# Designing a minibinder for UPF0310 protein B30_07481

The site on the bacterial UPF0310 protein B30_07481 mixes oily side chains with polar and charged ones, mostly on loops and strands. A binder has to cover nonpolar surface while making up for the water it strips from the polar groups nearby. The candidate here is a helical minibinder of 86 residues.

Target sequence: MRKYWIGVAAGTHVAKGVAEGFAQLGHGKQAPVQRLSIGDWIAYYAPREGLGEGAPVQAFVAIGEVTSLVYQAQQAPGFCPYRRDVAYVATARPAPIRPLLPRLKFIPDQTHWGMPFRRGVFAVSRDDFAVIAGAMGVSVPAEVGLL

Starting binder: NLTPEQRKEFAETFKSLPEVVEQELTPEQRKEFRRFMKKNGKKFKRRFERKYQKKKSKRAKYLLLRAVHERAQEPGGIEKLLDVVA

Predicted complex (target, then binder):
């Protein structure tokens, strides 16, 4: 049974992952990416362009299917983050969060809508994920790529 | 029948099974998987090759790993891996 995930990262970090075809979560820690499974889907929400700075983004900016087991990469001296590969949908469009707020069940309080995104990665229902995917111009059938 | 190149590619694909066993399966699921492969391994591999012979190697590897992972999540699901390739 597939799970559907929201990852939270700065826009520039998500862009790097999209360009290289990977997901990296929780500042490269192992446990967050281990929670995902091959065949799961992930959509990235970016609050801002940069870590703790930069222009607001407040949008879902990438979406794709997890296609590998966990592995460790070398990103910089002394920094060897854990990753999973993701087949990102190239035609996906960014989707601002604000128009989606009334439609997302995982955001019960529209005044404090940012609270769920304080987590680095979390699971959502298929229905909530479909709302996000649809806003991004992506169709996410339950059995994509099995045939 | 598979070409020699296709046979080589599937052999490489099946070499990925130890990684899924180690990373994705509990000790009990590993025991179940090893028992399944001892009993059914040749039949499973032959049927997998037949079913996915038109897939590119990277895609076939993904489908293999995903099938093992998904079936392992259900009690007795590994015993049903032959159904994936029926």
């Amino acid at each position: 049974m597939r799970k559907y995930w929201i990852g939270v990262a700065a826009g520039t970090h998500v862009a790097k992952g999209v360009a290289e075809g990977f997901a990296q979560l929780g500042h490269g820690k192992q446990a967050p990416v281990q929670r995902l499974s091959i065949g799961d889907w992930i959509a990235y929400y970016a609050p801002r362009e940069g870590l703790g700075e930069g222009a607001p983004v407040q949008a879902f900016v990438a979406i794709g299917e997890v296609t590998s087991l966990v592995y460790q990469a070398q990103q910089a001296p002394g920094f060897c983050p854990y990753r999973r590969d993701v087949a990102y949908v190239a035609t996906a469009r960014p989707a601002p969060i604000r128009p989606l707020l009334p439609r997302l069940k995982f955001i019960p309080d529209q005044t404090h809508w940012g609270m769920p995104f304080r987590r680095g990665v979390f699971a959502v229902s298929r229905d909530d994920f479909a709302v996000i995917a649809g806003a991004m111009g992506v169709s996410v059938p339950a059995e994509v790529g099995l045939l | 029948n598979l070409t020699p190149e296709q046979r080589k590619e599937f052999a490489e694909t099946f070499k990925s099974l130890p990684e899924v066993v180690e990373q994705e399966l509990t000790p009990e699921q590993r025991k179940e998987f090893r028992r399944f492969m001892k009993k059914n391994g040749k039949k499973f591999k032959r049927r997998f090759e037949r079913k996915y012979q038109k897939k590119k190697s990277k895609r076939a590897k993904y489908l293999l790993l995903r099938a093992v992972h998904e079936r392992a999540q259900e009690p007795g699901g590994i015993e049903k891996l032959l159904d994936v390739v029926a």

All structures and mutation effects here come from computation, not from experiment. Each variant is compared with its parent, the best design up to that point, and every mutation is in the binder.

## S to T at position 16

Changing S to T at position 16, in helix 1, gives a variant that scores below the starting design. Threonine keeps the hydroxyl and adds a methyl group. Neither design has a reliably predicted position on the target, so no contact explains the difference.

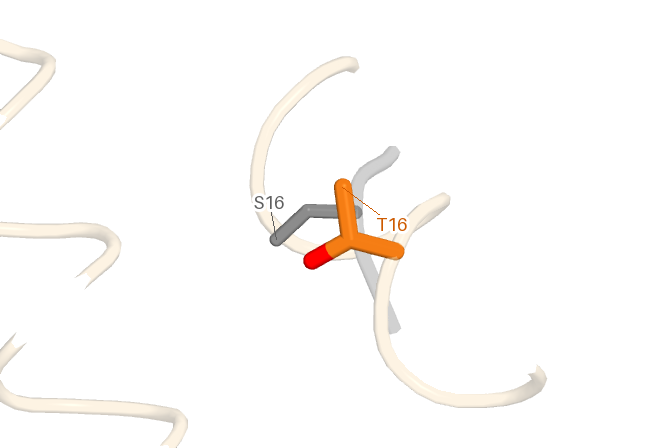
S to T at position 16, with the old side chain in gray and the new in orange; target residues, blue in these close-ups, are too distant to appear here. Only one of the repeated predictions is pictured each time, with dashes for its possible hydrogen bonds; some don't hold up in repeat predictions, and the text doesn't count them.

## E to D at position 70

The mutation E to D at position 70, in helix 3, is expected to hurt. It preserves the negative charge on a side chain one methylene shorter. The binding mode is uncertain with either residue, and the starting design remains the parent.

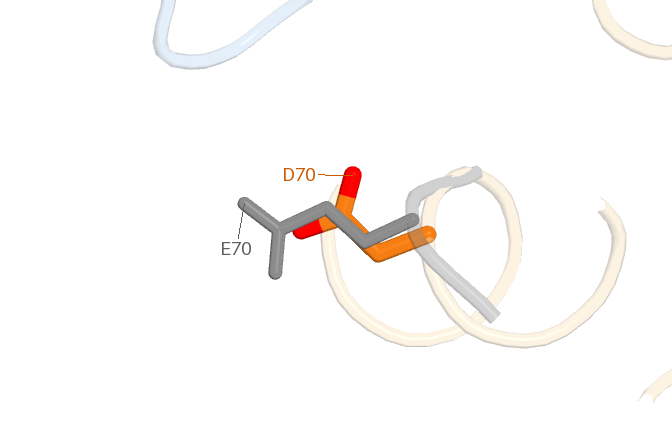
E to D at position 70, with no target residue near enough to draw.

## Q to I at position 23 and Y to V at position 62

Together, Q to I at position 23 and Y to V at position 62 score below the parent. Branched hydrocarbons replace an amide in helix 1 and a phenol in helix 3. The binder still has no dependable placement, and the two effects cannot be separated.

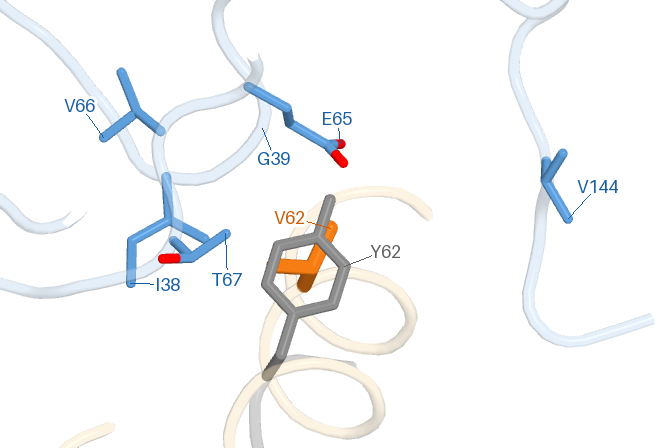
Y to V at position 62, with target residues including I38, G39, E65 and T67.

## R to Y at position 66

A change of R to Y at position 66 is expected to reduce affinity. Helix 3 trades a flexible, positive side chain for a neutral ring, but neither model is certain enough to show what this costs at the interface.

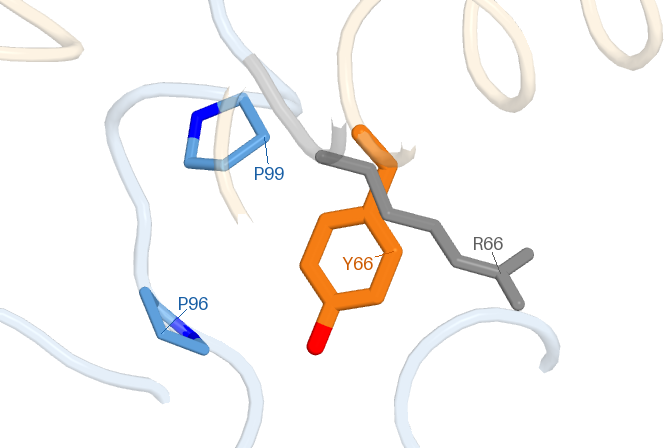
R to Y at position 66, with the old binder laid onto the new pose beside target P96 and P99.

## Q to V at position 23

With Q to V at position 23, the design scores below the parent. Valine cannot form the amide's hydrogen bonds and is generally less suited to a helix. Either could matter, though the binding geometry remains unresolved.

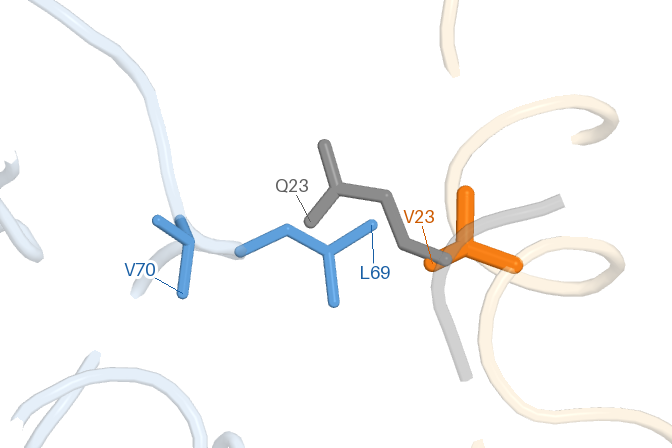
Q to V at position 23, with target L69 and V70.

## E to Y at position 19

Mutating E to Y at position 19 is expected to hurt. Putting an aromatic ring in place of a charge on helix 1 does not settle the binder onto the target, so there are no trustworthy contacts to interpret. The parent is still the starting design.

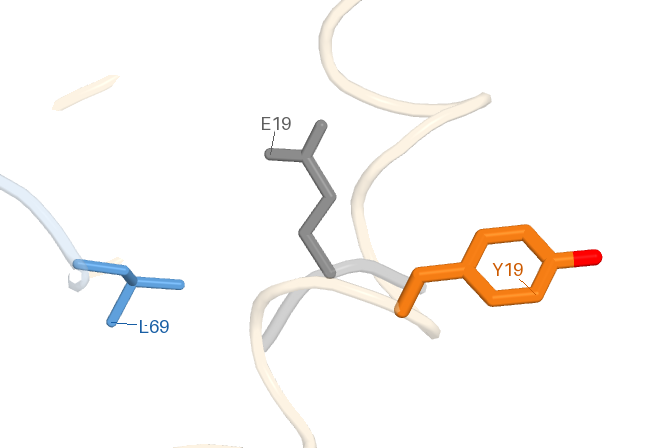
E to Y at position 19, with target L69.

## V to E at position 20, Y to F at position 62 and E to D at position 70

The combination of V to E at position 20, Y to F at position 62 and E to D at position 70 scores above the parent and is carried forward.

The binder now has a well-defined predicted position. On helix 1, E20 forms a salt bridge with target R84, hydrogen-bonds to the backbone of target I38 and rests against target L69. On helix 3, F62 lies against target I38, E65 and T67, while D70 pairs with target R2. Nonpolar contact supported by complementary charges plausibly fixes the orientation, but no single mutation can take the credit. D70 alone was unfavorable in the starting design.

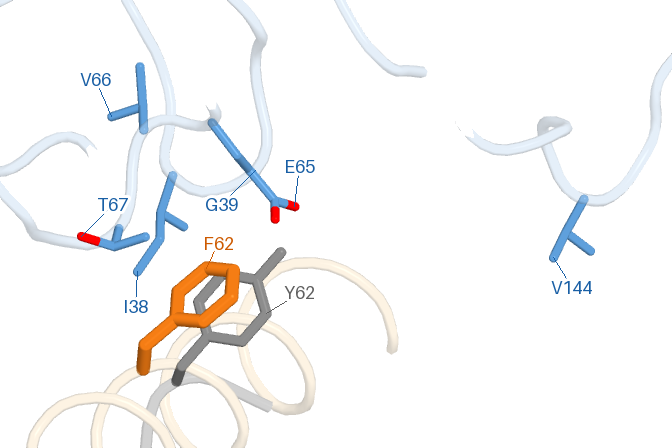
Y to F at position 62, with target residues including I38, G39, E65 and T67.

## S to T at position 16

In this parent, S to T at position 16 is expected to enhance affinity, and it is kept. Both serine and threonine touch target L69, and the extra methyl may fit the leucine more snugly. The same mutation scored below the starting design, which suggests that its value depends on an interface already being in place.

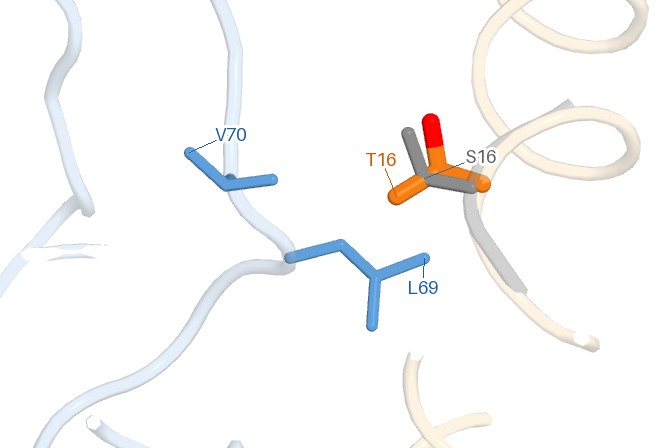
S to T at position 16, with target L69 and V70.

## E to W at position 20, F to H at position 62 and H to E at position 69

A variant carrying E to W at position 20, F to H at position 62 and H to E at position 69 scores far below the parent.

In the parent, E20 contacts target L69 and R84, with its backbone hydrogen bond now going to target V70. Binder F62 and H69 both lean on target I38. The variant can no longer be placed reliably. Tryptophan cannot make the salt bridge, and the other mutations put more polar groups where the isoleucine was covered, so any of the three may contribute.

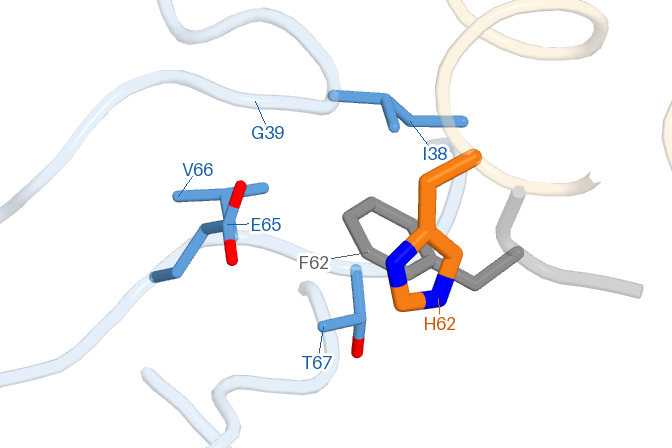
F to H at position 62, with target I38, G39, E65, V66 and T67.

## F to Y at position 62 and D to E at position 70

Pairing F to Y at position 62 with D to E at position 70 is expected to reduce affinity sharply. The parent has F62 against target I38, E65 and T67, and D70 bridged to target R2. With both starting residues restored, the binding mode becomes uncertain. Binder E20 is still present, so it appears unable to hold the arrangement without the help of helix 3.

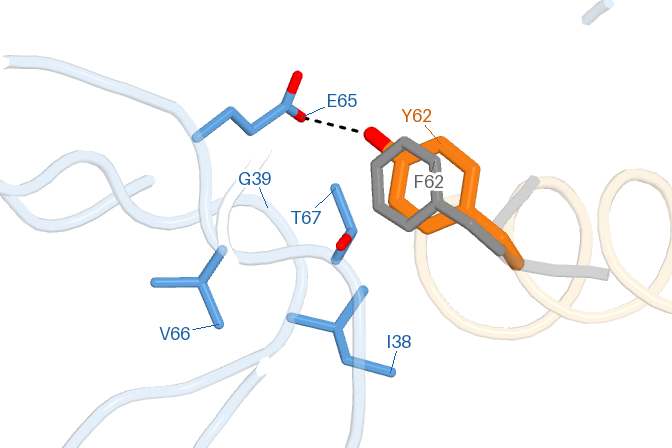
F to Y at position 62, with target I38, G39, E65, V66 and T67.

## E to D at position 20 and H to N at position 69

The mutations E to D at position 20 and H to N at position 69 are expected to hurt badly, and they leave no credible docking geometry. Aspartate keeps the charge but may be too short to reach both target R84 and the backbone of target V70, as E20 does. Asparagine lacks the ring that H69 sets against target I38. Which loss matters more is unknown.

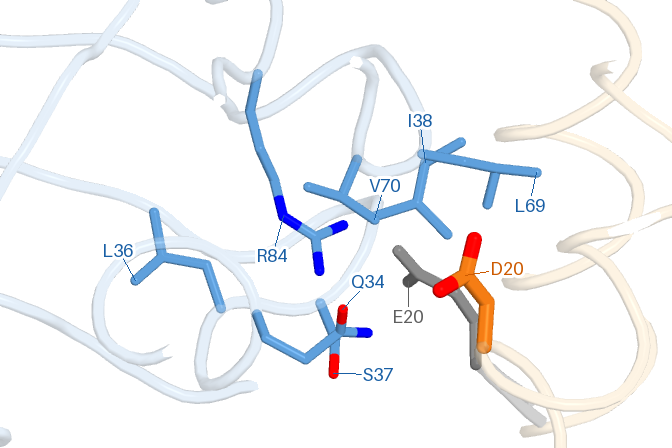
E to D at position 20, with the variant laid onto the parent's pose near target residues including I38, L69, V70 and R84.

## F to Y at position 62

On its own, F to Y at position 62 scores below the parent. Tyrosine retains the contacts with target I38, E65 and T67, also touches target G39, and adds a hydrogen bond to target E65. That bond may not repay the cost of taking the hydroxyl and carboxylate out of water. The drop is smaller than when D to E at position 70 accompanies it, suggesting that D70 matters in this setting too.

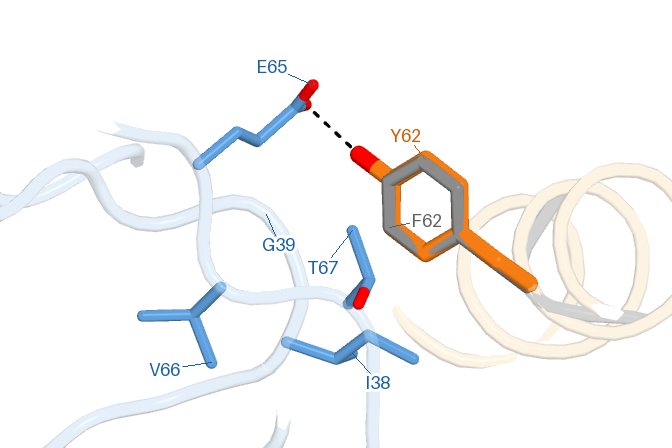
F to Y at position 62, shown among target I38, G39, E65, V66 and T67.

## Q to F at position 53 and K to M at position 55

Introducing Q to F at position 53 and K to M at position 55 is expected to help, and this variant becomes the parent. Position 53 is in helix 2 and position 55 in a loop, and neither keeps a consistent contact with the target before or after. Elsewhere, binder Q23 loses its hydrogen bond to the backbone of target L36. The contacts do not explain the gain.

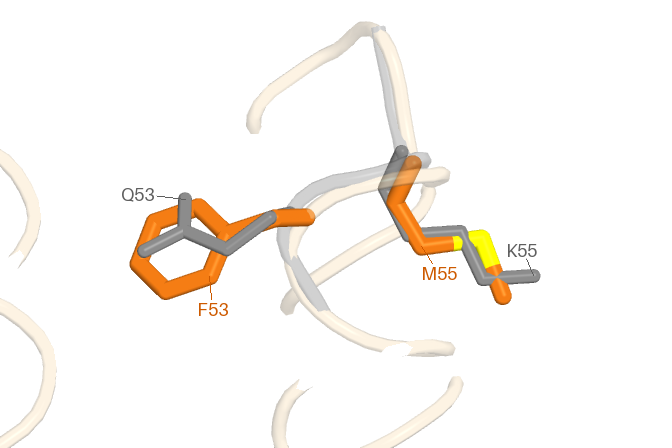
Q to F at position 53 and K to M at position 55, with no target residue close enough to show.

## E to H at position 20

The variant with E to H at position 20 scores far below the parent. Histidine still touches target L69, but it offers target R84 a hydrogen bond in place of a salt bridge and loses the bond to the backbone of target V70. Binder Q23 regains its bond to the backbone of target L36 without rescuing the design. This single mutation points to the carboxylate as the valuable part of E20.

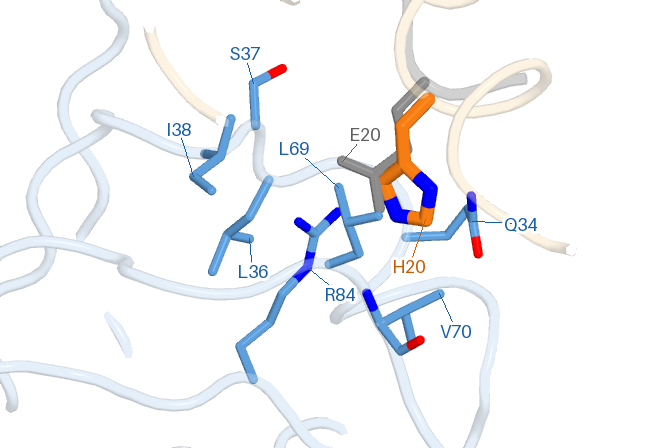
E to H at position 20, with target residues including L36, I38, L69, V70 and R84.

## E to D at position 24

Changing E to D at position 24, in helix 1, is expected to enhance affinity, and the mutation is retained. Either acid forms a salt bridge with target K3 and a hydrogen bond with target S37.

The differences lie with its neighbors. Binder E20 gains contact with target S37 and moves its backbone hydrogen bond from target V70 to I38, while binder Q23 recovers its bond to the backbone of target L36. The shorter acid may let helix 1 sit more closely against this loop.

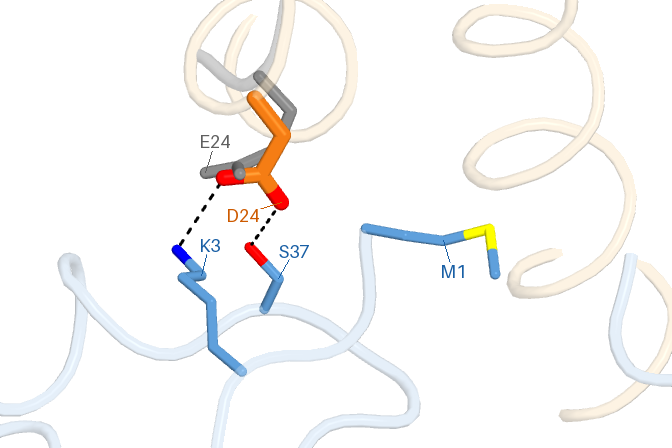
E to D at position 24, with target M1, K3 and S37.

## E to R at position 20

With E to R at position 20, affinity is expected to be greatly reduced. The parent's glutamate touches target S37 and L69, bonds to the backbone of target I38 and pairs with target R84, whereas the variant has no convincing placement. A longer, positive side chain would probably be repelled by R84, which fits the need for a carboxylate inferred from histidine.

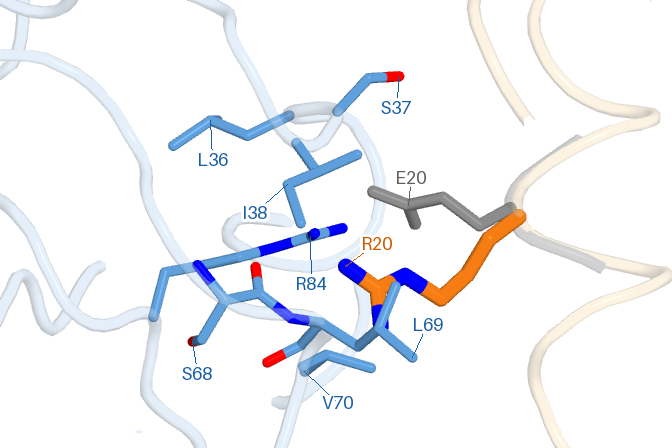
E to R at position 20, with the variant laid onto the parent's pose near target residues including S37, I38, L69 and R84.

## L to V at position 65

The mutation L to V at position 65, in helix 3, scores below the parent. Valine touches target I38 and L69 just as leucine does, but binder L17 loses its contact with target L69. Leucine's extra reach probably fills this nonpolar junction better and supports the packing around it.

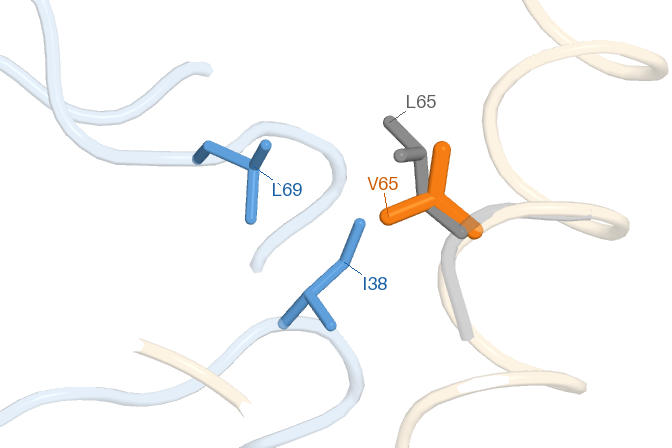
L to V at position 65, with target I38 and L69.

## N to Q at position 1 and Q to R at position 73

Combining N to Q at position 1 with Q to R at position 73 is expected to hurt. The binder's first residue makes no lasting target contact in either form. In helix 3, Q73 only grazes target M1, whereas R73 lies against it and hydrogen-bonds to its backbone. It also brings a positive charge close to target R2. Repulsion may outweigh the new contacts, although neither mutation is tested alone.

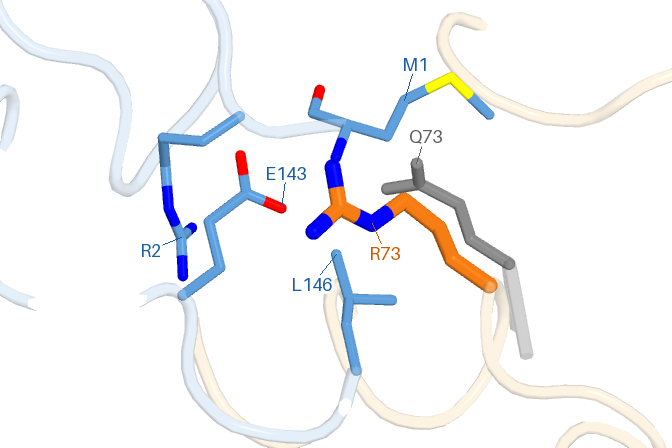
Q to R at position 73, with target M1, R2, E143 and L146.

## L to S at position 65

A variant with L to S at position 65 scores far below the parent. Leucine covers target I38 and L69, and with a small polar serine in its place the binder's position becomes uncertain. Taken with the milder loss for valine, this suggests that both size and hydrophobicity count here.

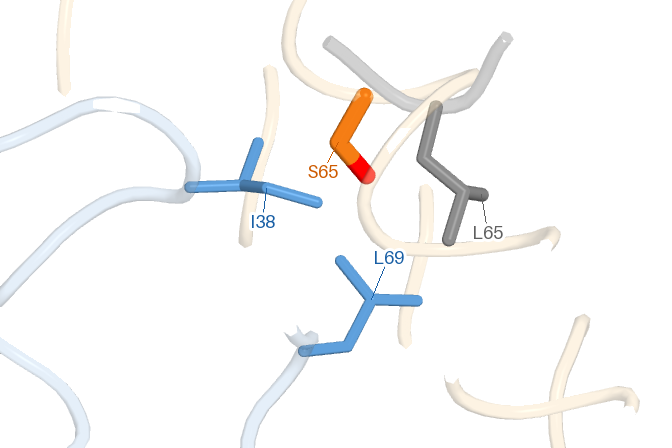
L to S at position 65, with the variant laid onto the parent's pose beside target I38 and L69.

## The final design

The best design is the variant that introduces E to D at position 24. It also carries T16, E20, F53, M55, F62 and D70 from earlier parents. It scores far above the starting design and has a confidently predicted interface built from helices 1 and 3.

Final binder: NLTPEQRKEFAETFKTLPEEVEQDLTPEQRKEFRRFMKKNGKKFKRRFERKYFKMKSKRAKFLLLRAVHDRAQEPGGIEKLLDVVA

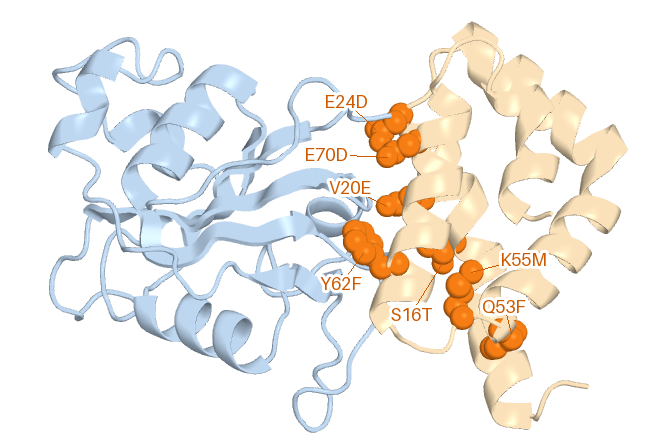
The whole final complex, with the target in pale blue, the binder in pale orange and the side chains that differ from the start as orange spheres.

## What this target wants from a binder

The predictions favor covering target I38 and L69 with well-fitted nonpolar groups. Binder L65 spans both, T16 and L17 meet target L69, and F62 and H69 meet target I38. Leucine is preferred to valine and especially to serine at position 65, and phenylalanine to tyrosine at position 62. Threonine is favored over serine at position 16 once the interface has formed.

Around this patch, the predictions favor acids facing the target's bases: binder E20 with target R84, binder D24 with target K3, and binder D70 with target R2. Length appears to matter as well as charge. Aspartate is preferred at position 24, while the case for aspartate at 70 and for glutamate over aspartate at 20 rests on combined mutations. Binder Q23 adds hydrogen bonds to target S37 and to the backbone of target Q34 and L36. Binder R66 pairs with target E65, despite lying near target R2.

The models argue against removing or reversing the charge at position 20, shrinking position 65 and, less certainly, adding a positive charge at position 73. They also caution against choosing a side chain just for an extra hydrogen bond, since the variants with Y62 and R73 each gain one and still score below their parents.